# Shaping a minibinder for inosine triphosphate pyrophosphatase

How can a small protein cover greasy side chains while satisfying the polar backbone beside them? This site on inosine triphosphate pyrophosphatase from Pentapetalae poses that problem, with hydrophobic residues spread over helix, strands and loops. The structures and binding outcomes described here all come from computation, with none measured.

Target sequence: MAAAGASASGLILSRPVTFVTGNAKKLEEVRYILGQSIPFNSLKLDLPELQGEPEDISKEKARLAAIQVNGPVLVEDTCLCFNALKGLPGPYIKWFLQKIGHEGLNNLLMAYEDKSAYALCAFSFALGPDAEPVTFLGKTPVEVAPVNSLLPLTGGLQV

Starting 92-residue minibinder: DDDDLVIRPRRRRIVLDDGDVVNVVELRFKNRNDDDAKFLFFIRLPNGNQVVVIFEPGDPDRVVLRDDDGFIVDIERDPDDDDDFDVRVRRR

Co-folded model of the target and the binder:
């Protein structure tokens, strides 16, 4: 007997969900998806840098965001994952870009034959501060080009 | 196996007997190599309340919610199509 918690969850809200993002392109994508018919708020939060697997980081980010917002939140994280590096830099891609730039990222792959990469989008929703977040994952192969042009994408919704 | 997920937004407008309009946005998340999908519904009721419903694999096929104004939201998985849902709204 599994206590799978496999029950549908529903909540009625008197205010819009908050999409927590600092990425204007992501905001426009979510606005297009939800359209004019479903209002939502947006907010940039200075959340701590978390360590872990992408899904776990996304869940914890949603949990922390829901506490700060004191309400329902939606968070999104995009990871750049090199297969030769077993998925790294992964969720740390923004920090890598900040510290070593595009050239540094390309240099990480110089010693490896496998230059392939994928983007991993982790999308987490939390109904409120006390709710367990639900995470949705998407992988998209990153276009493979010469090493000096294979660079991480700005965050975005995957299709 | 490929773990790519596909996000598939679907929009609906439901016109109630009194002419009020309910707006529904359904997000479907399915990995191309995964048999099971997750669904996230956003529903805006005529009184401004929003309903959010999540279906994960293994969840019951039906959710019924009622707000304080007597709107009843009934979301049920189609018995003939695991990826399709009937969304019904009424006021009592």
């Amino acid at each position: 007997m599994a206590a799978a918690g496999a029950s549908a969850s529903g909540l009625i809200l008197s205010r819009p969900v908050t999409f927590v993002t600092g990425n204007a392109k992501k905001l426009e994508e979510v606005r297009y998806i939800l359209g004019q018919s479903i209002p939502f708020n947006s907010l940039k939060l200075d959340l701590p840098e978390l360590q872990g697997e992408p899904e776990d980081i996304s869940k914890e980010k949603a949990r922390l965001a829901a506490i700060q917002v004191n309400g329902p939140v939606l968070v999104e994280d995009t990871c750049l994952c090199f297969n030769a590096l077993k998925g790294l830099p992964g969720p740390y891609i923004k920090w890598f870009l900040q510290k070593i730039g595009h050239e540094g990222l390309n240099n990480l792959l110089m010693a490896y034959e496998d230059k392939s990469a994928y983007a991993l989008c982790a999308f987490s929703f939390a109904l409120g501060p006390d709710a367990e977040p639900v995470t949705f994952l998407g992988k998209t192969p990153v276009e493979v080009a010469p090493v000096n042009s294979l660079l991480p994408l700005t965050g975005g919704l995957q299709v | 196996d490929d773990d790519d997920l596909v996000i598939r937004p679907r929009r609906r407008r439901i016109v109630l007997d009194d002419g009020d309009v309910v707006n529904v946005v359904e997000l479907r998340f399915k990995n191309r190599n995964d048999d099971d999908a997750k669904f996230l519904f956003f529903i805006r009721l005529p009184n401004g309340n929003q309903v959010v419903v999540i279906f994960e694999p293994g969840d019951p096929d039906r959710v019924v919610l009622r707000d304080d104004d007597g709107f009843i939201v009934d979301i049920e998985r189609d018995p003939d199509d695991d990826d399709d849902f009937d969304v019904r709204v009424r006021r009592r």

Initially, binder strand 4 pairs with the target backbone at S9, L11 and L13, while strands 2 and 3 cover target I33, L34, I38 and F136. Each variant is built on and compared with the template, the best design so far. Substitutions always refer to the binder.

## 1. I7Y

Q: What does a tyrosine do at loop position 7?

A: I7Y comes out level in the prediction. The isoleucine only grazes target Q158, whereas the tyrosine rests against I33 on the target helix. That contact brings no evident benefit, and the template stays.

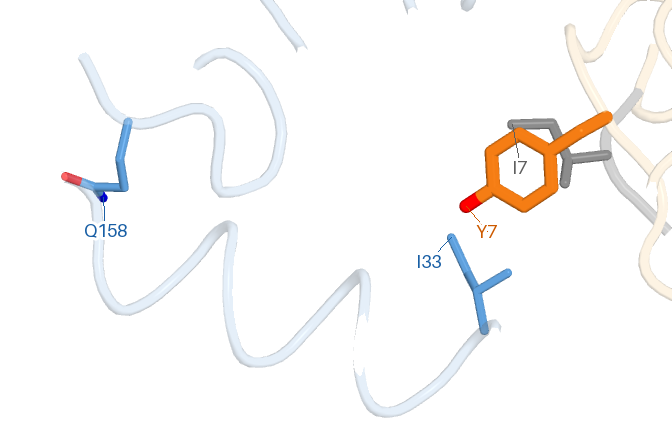
I7Y near target I33 and Q158, with the old side chain gray, the new one orange and target residues blue. These views use one predicted model apiece and draw its polar contacts as dashes; some don't hold up in repeat predictions, and the text doesn't count them.

## 2. I7P+N31Y

Q: What if position 7 becomes proline and loop residue N31 becomes tyrosine?

A: I7P+N31Y outperforms in silico and becomes the template. P7 has no lasting target contact. Neither does N31, but Y31 reaches target L120, L137 and K139. Binder L5 also picks up target C121. Proline may restrain its loop while tyrosine adds packing, but this variant cannot separate their effects.

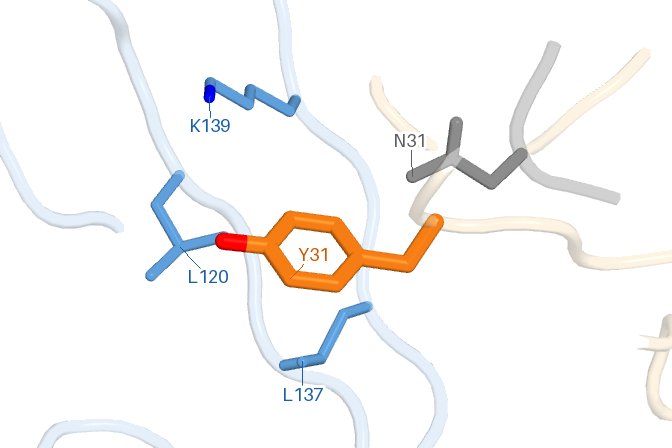
N31Y with target L120, L137 and K139.

## 3. F29W+F42D

Q: How do tryptophan and aspartate fare in place of phenylalanines on strands 2 and 3?

A: F29W+F42D falls far behind in the prediction and is dropped. In the template, F29 meets target F136, and F42 covers target V17, L34 and I38. The variant cannot be placed reliably, so its contacts are unknown. Burying a charge in that hydrophobic patch is a plausible cause, though the bulkier tryptophan may contribute.

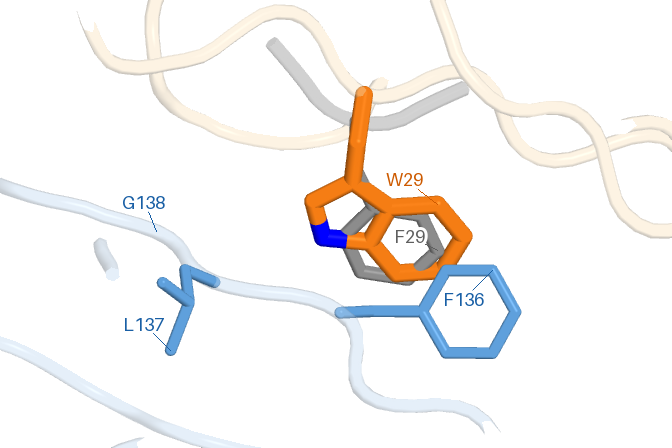
F29W with target F136, L137 and G138.

## 4. V64A

Q: Does trimming a strand 5 valine to alanine matter?

A: V64A ties in silico, leaving the template unchanged. Neither side chain engages the target consistently. Elsewhere, binder I54 gains a backbone hydrogen bond to target S9, and binder L5 loses target C121.

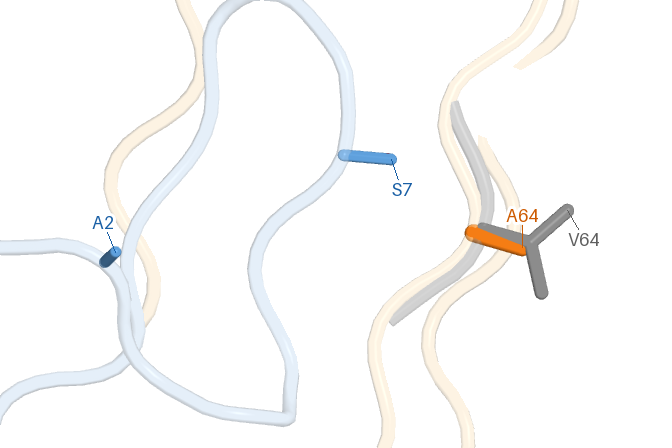
V64A with target A2 and S7.

## 5. R8F

Q: What follows from swapping a charged loop residue for an aromatic one?

A: The prediction hardly moves with R8F, which is not kept. Position 8 finds no stable partner with either residue, and binder L5 slips off target C121. A hydrophobic ring presumably offers little without a surface to cover.

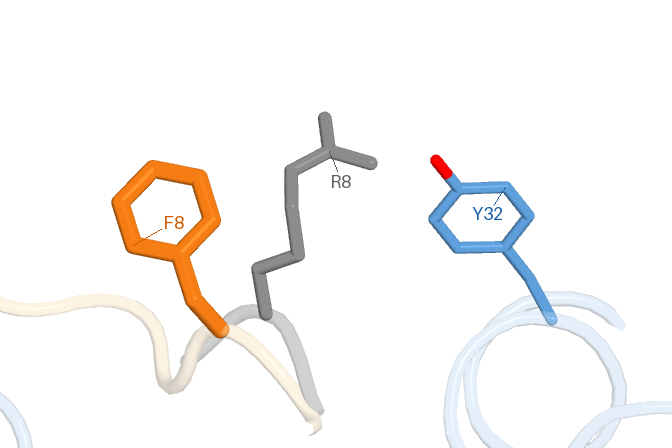
R8F with target Y32.

## 6. Y31N+R44K

Q: What happens when position 31 reverts to asparagine and strand 3's R44 becomes lysine?

A: Y31N+R44K roughly matches the template in silico, so Y31 and R44 remain. The reversion gives up target L120, L137 and K139, while lysine lies against target P39 as arginine does. This hints that Y31 is dispensable and that proline mattered in variant 2, although K44 could be masking a loss.

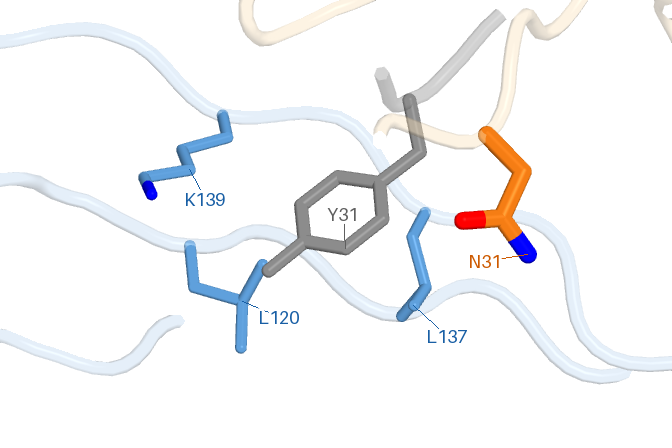
Y31N with target L120, L137 and K139.

## 7. D67H

Q: How does histidine compare with aspartate on strand 5?

A: D67H finishes about even in the prediction and is set aside. Both residues touch target I12, which binder V51 now also reaches. Removing the negative charge beside this hydrophobic residue seems to matter little.

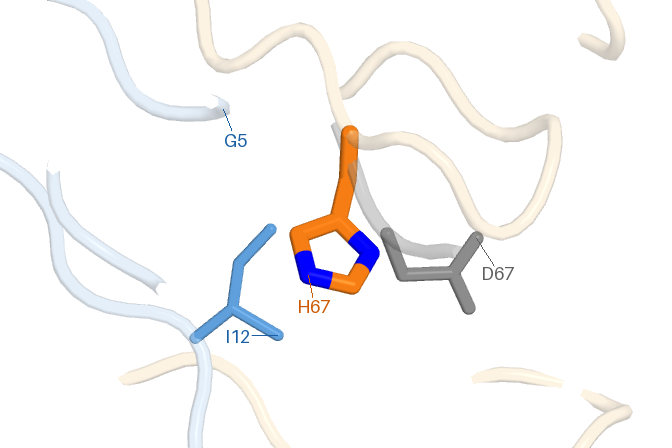
D67H with target G5 and I12.

## 8. D4L

Q: And what of replacing an aspartate near the binder's N terminus with leucine?

A: D4L makes no appreciable difference in silico, and the template stands. Neither residue settles against the target, so the added hydrophobic surface apparently goes unused.

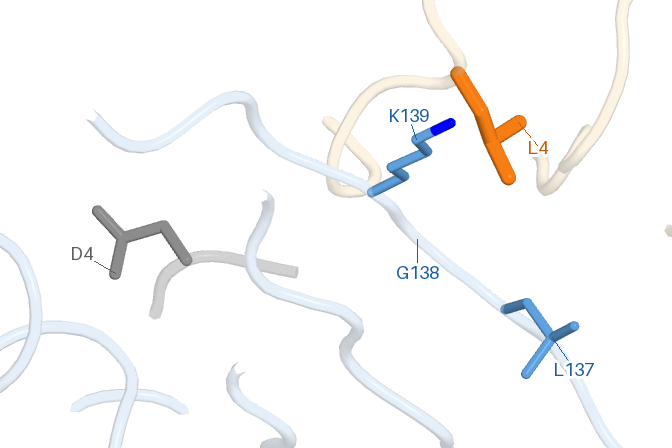
D4L with target L137, G138 and K139, the old binder overlaid on the new pose.

## 9. N49Q

Q: What does lengthening a strand 4 amide by one methylene do?

A: N49Q comes out ahead in the prediction and joins the template. Both amides sit against target I12, and binder V51 now contacts it too. The longer side chain may let this strand fit the target loop more snugly.

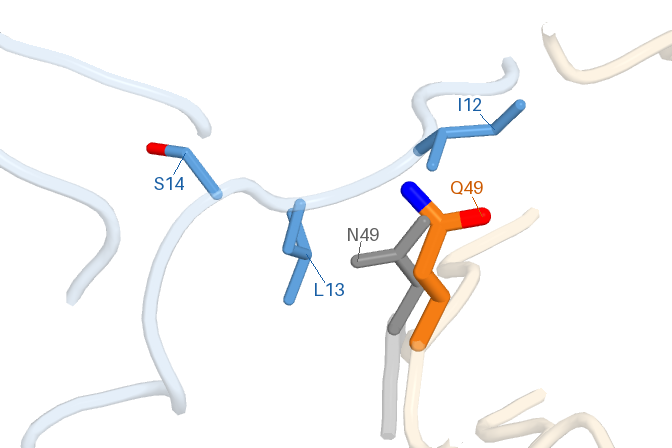
N49Q with target I12, L13 and S14.

## 10. V25H

Q: How does histidine serve in place of a strand 2 valine?

A: V25H underperforms by a wide margin in silico and is discarded. Valine nestles against target L34 and I38. Histidine keeps I38 and hydrogen bonds to target S37 and the L34 backbone, but loses the packing against L34. Elsewhere, binder F42 gains target F125, binder D59 gains target S7 and A8, and binder I54 loses target F136. The new bonds probably fail to repay the cost of putting a larger, polar ring in a greasy spot.

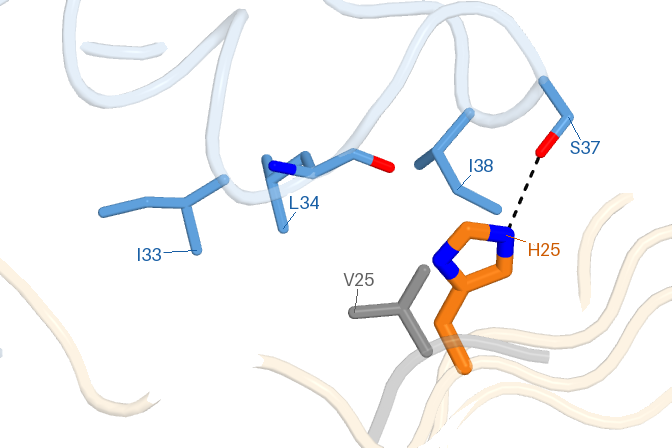
V25H with target I33, L34, S37 and I38.

## 11. V6W+V51M

Q: What if two valines grow, to tryptophan in the N-terminal loop and methionine on strand 4?

A: The prediction puts V6W+V51M ahead, and both are carried forward. V6 touches target I33 and F123; W6 keeps these and extends to K26, E29, V30 and E76. Its broad ring suits both hydrophobic residues and the carbon stems of charged ones. M51, like valine, contacts target I12, and binder Q49 gains a hydrogen bond to the target L13 backbone. Tryptophan changes the contacts more visibly, but neither substitution is tested alone.

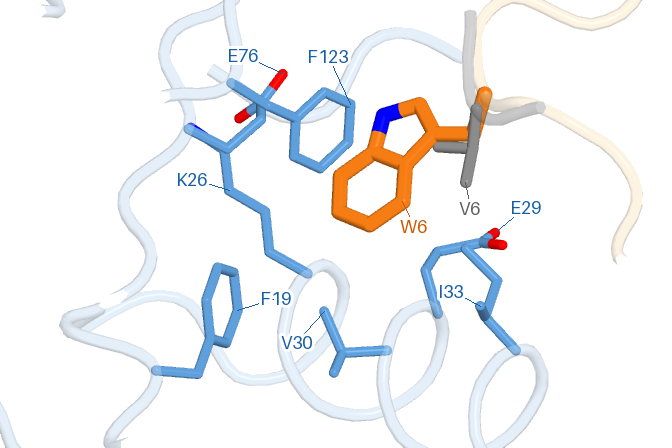
V6W with target F19, K26, E29, V30, I33, E76 and F123.

## 12. Q49N

Q: With methionine now nearby, what does shortening position 49 again do?

A: Q49N comes out behind in the prediction, so glutamine stays. Q49 lies against target I12 and hydrogen bonds to the L13 backbone, while asparagine sustains neither contact. Together with variant 9, this suggests that reach matters here.

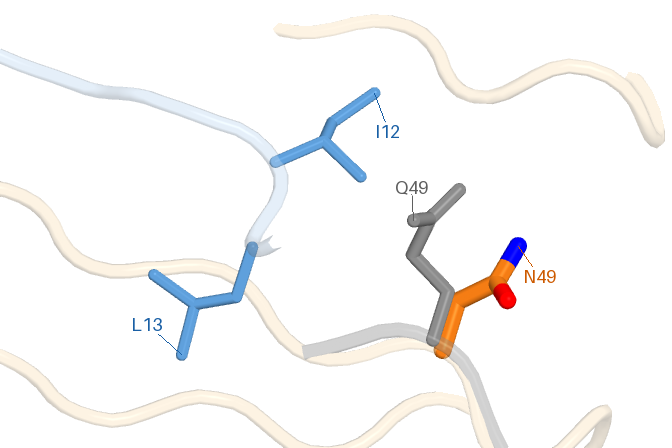
Q49N with target I12 and L13.

## 13. L40Y

Q: How does an aromatic ring on strand 3 fare opposite target F136?

A: In silico, L40Y underperforms heavily and is rejected. Leucine contacts target F136, and tyrosine adds F125 and V134. However, binder I54 loses target V134, and binder Y31 trades target L120 and K139 for E55. The larger residue may crowd its neighbours or bury its hydroxyl without a partner.

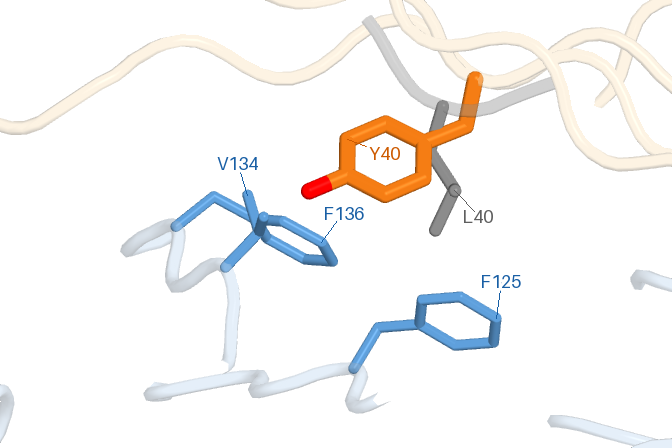
L40Y with target F125, V134 and F136.

## 14. F29Y+K38R

Q: What comes of two conservative substitutions on strands 2 and 3?

A: F29Y+K38R lands behind the template in the prediction and is not retained. Y29 keeps target F123 and F136 and adds L137. R38 still meets target F136 but lacks lysine's hydrogen bond to the T135 backbone. Binder I54 shifts from target F136 to F125. The lost bond or the added hydroxyl could each be responsible.

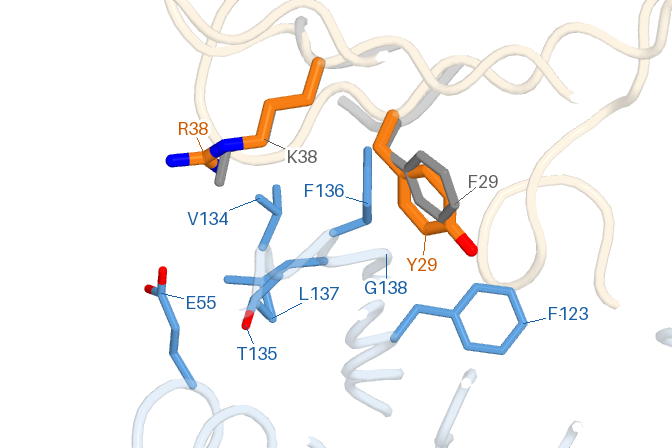
F29Y+K38R with target residues including F123, T135, F136 and L137.

## 15. L65I

Q: Does moving a side chain's branch point on strand 5 change anything?

A: L65I outperforms the template in silico and is adopted. Leucine touches only target G10, whereas isoleucine spans G10 and I12. Its beta branching also suits a strand, which may help position it against the target loop.

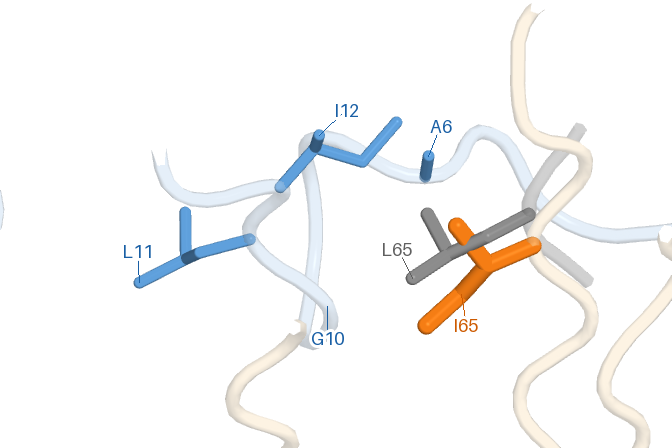
L65I with target A6, G10, L11 and I12.

## The resulting design

The best design is variant 15, carrying V6W+I7P+N31Y+N49Q+V51M+L65I. It comes out far ahead of the start in the prediction, with a confidently modelled interface.

Final sequence: DDDDLWPRPRRRRIVLDDGDVVNVVELRFKYRNDDDAKFLFFIRLPNGQQMVVIFEPGDPDRVVIRDDDGFIVDIERDPDDDDDFDVRVRRR

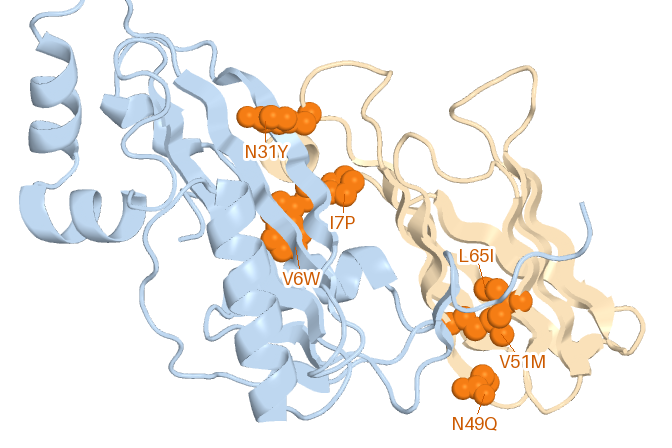
The final complex, with the target pale blue, the binder pale orange and side chains that differ from the start as orange spheres.

## What this target wants

Along the target's S9 to L13 loop, the predictions favor backbone pairing through binder Q50, V52 and I54, with side chains gathered around target I12. Glutamine at binder position 49 and isoleucine at 65 each help on their own.

Between the target helix and F123, the favored design places a broad aromatic, W6, which also hydrogen bonds to target E76 in the final model. Its support comes from a paired substitution, as does that for binder P7, Y31 and M51.

At the centre, the predictions favor keeping nonpolar binder residues: V25 and F42 against target L34 and I38, and F29 and L40 against target F136, with binder K38 bonding to the adjacent target backbone. Every variant that adds polarity or bulk to this core underperforms in silico, even when it gains contacts, so such changes are best avoided. The substitutions tried at binder positions 4, 8 and 64, which have no consistent target partner, offer no predicted advantage.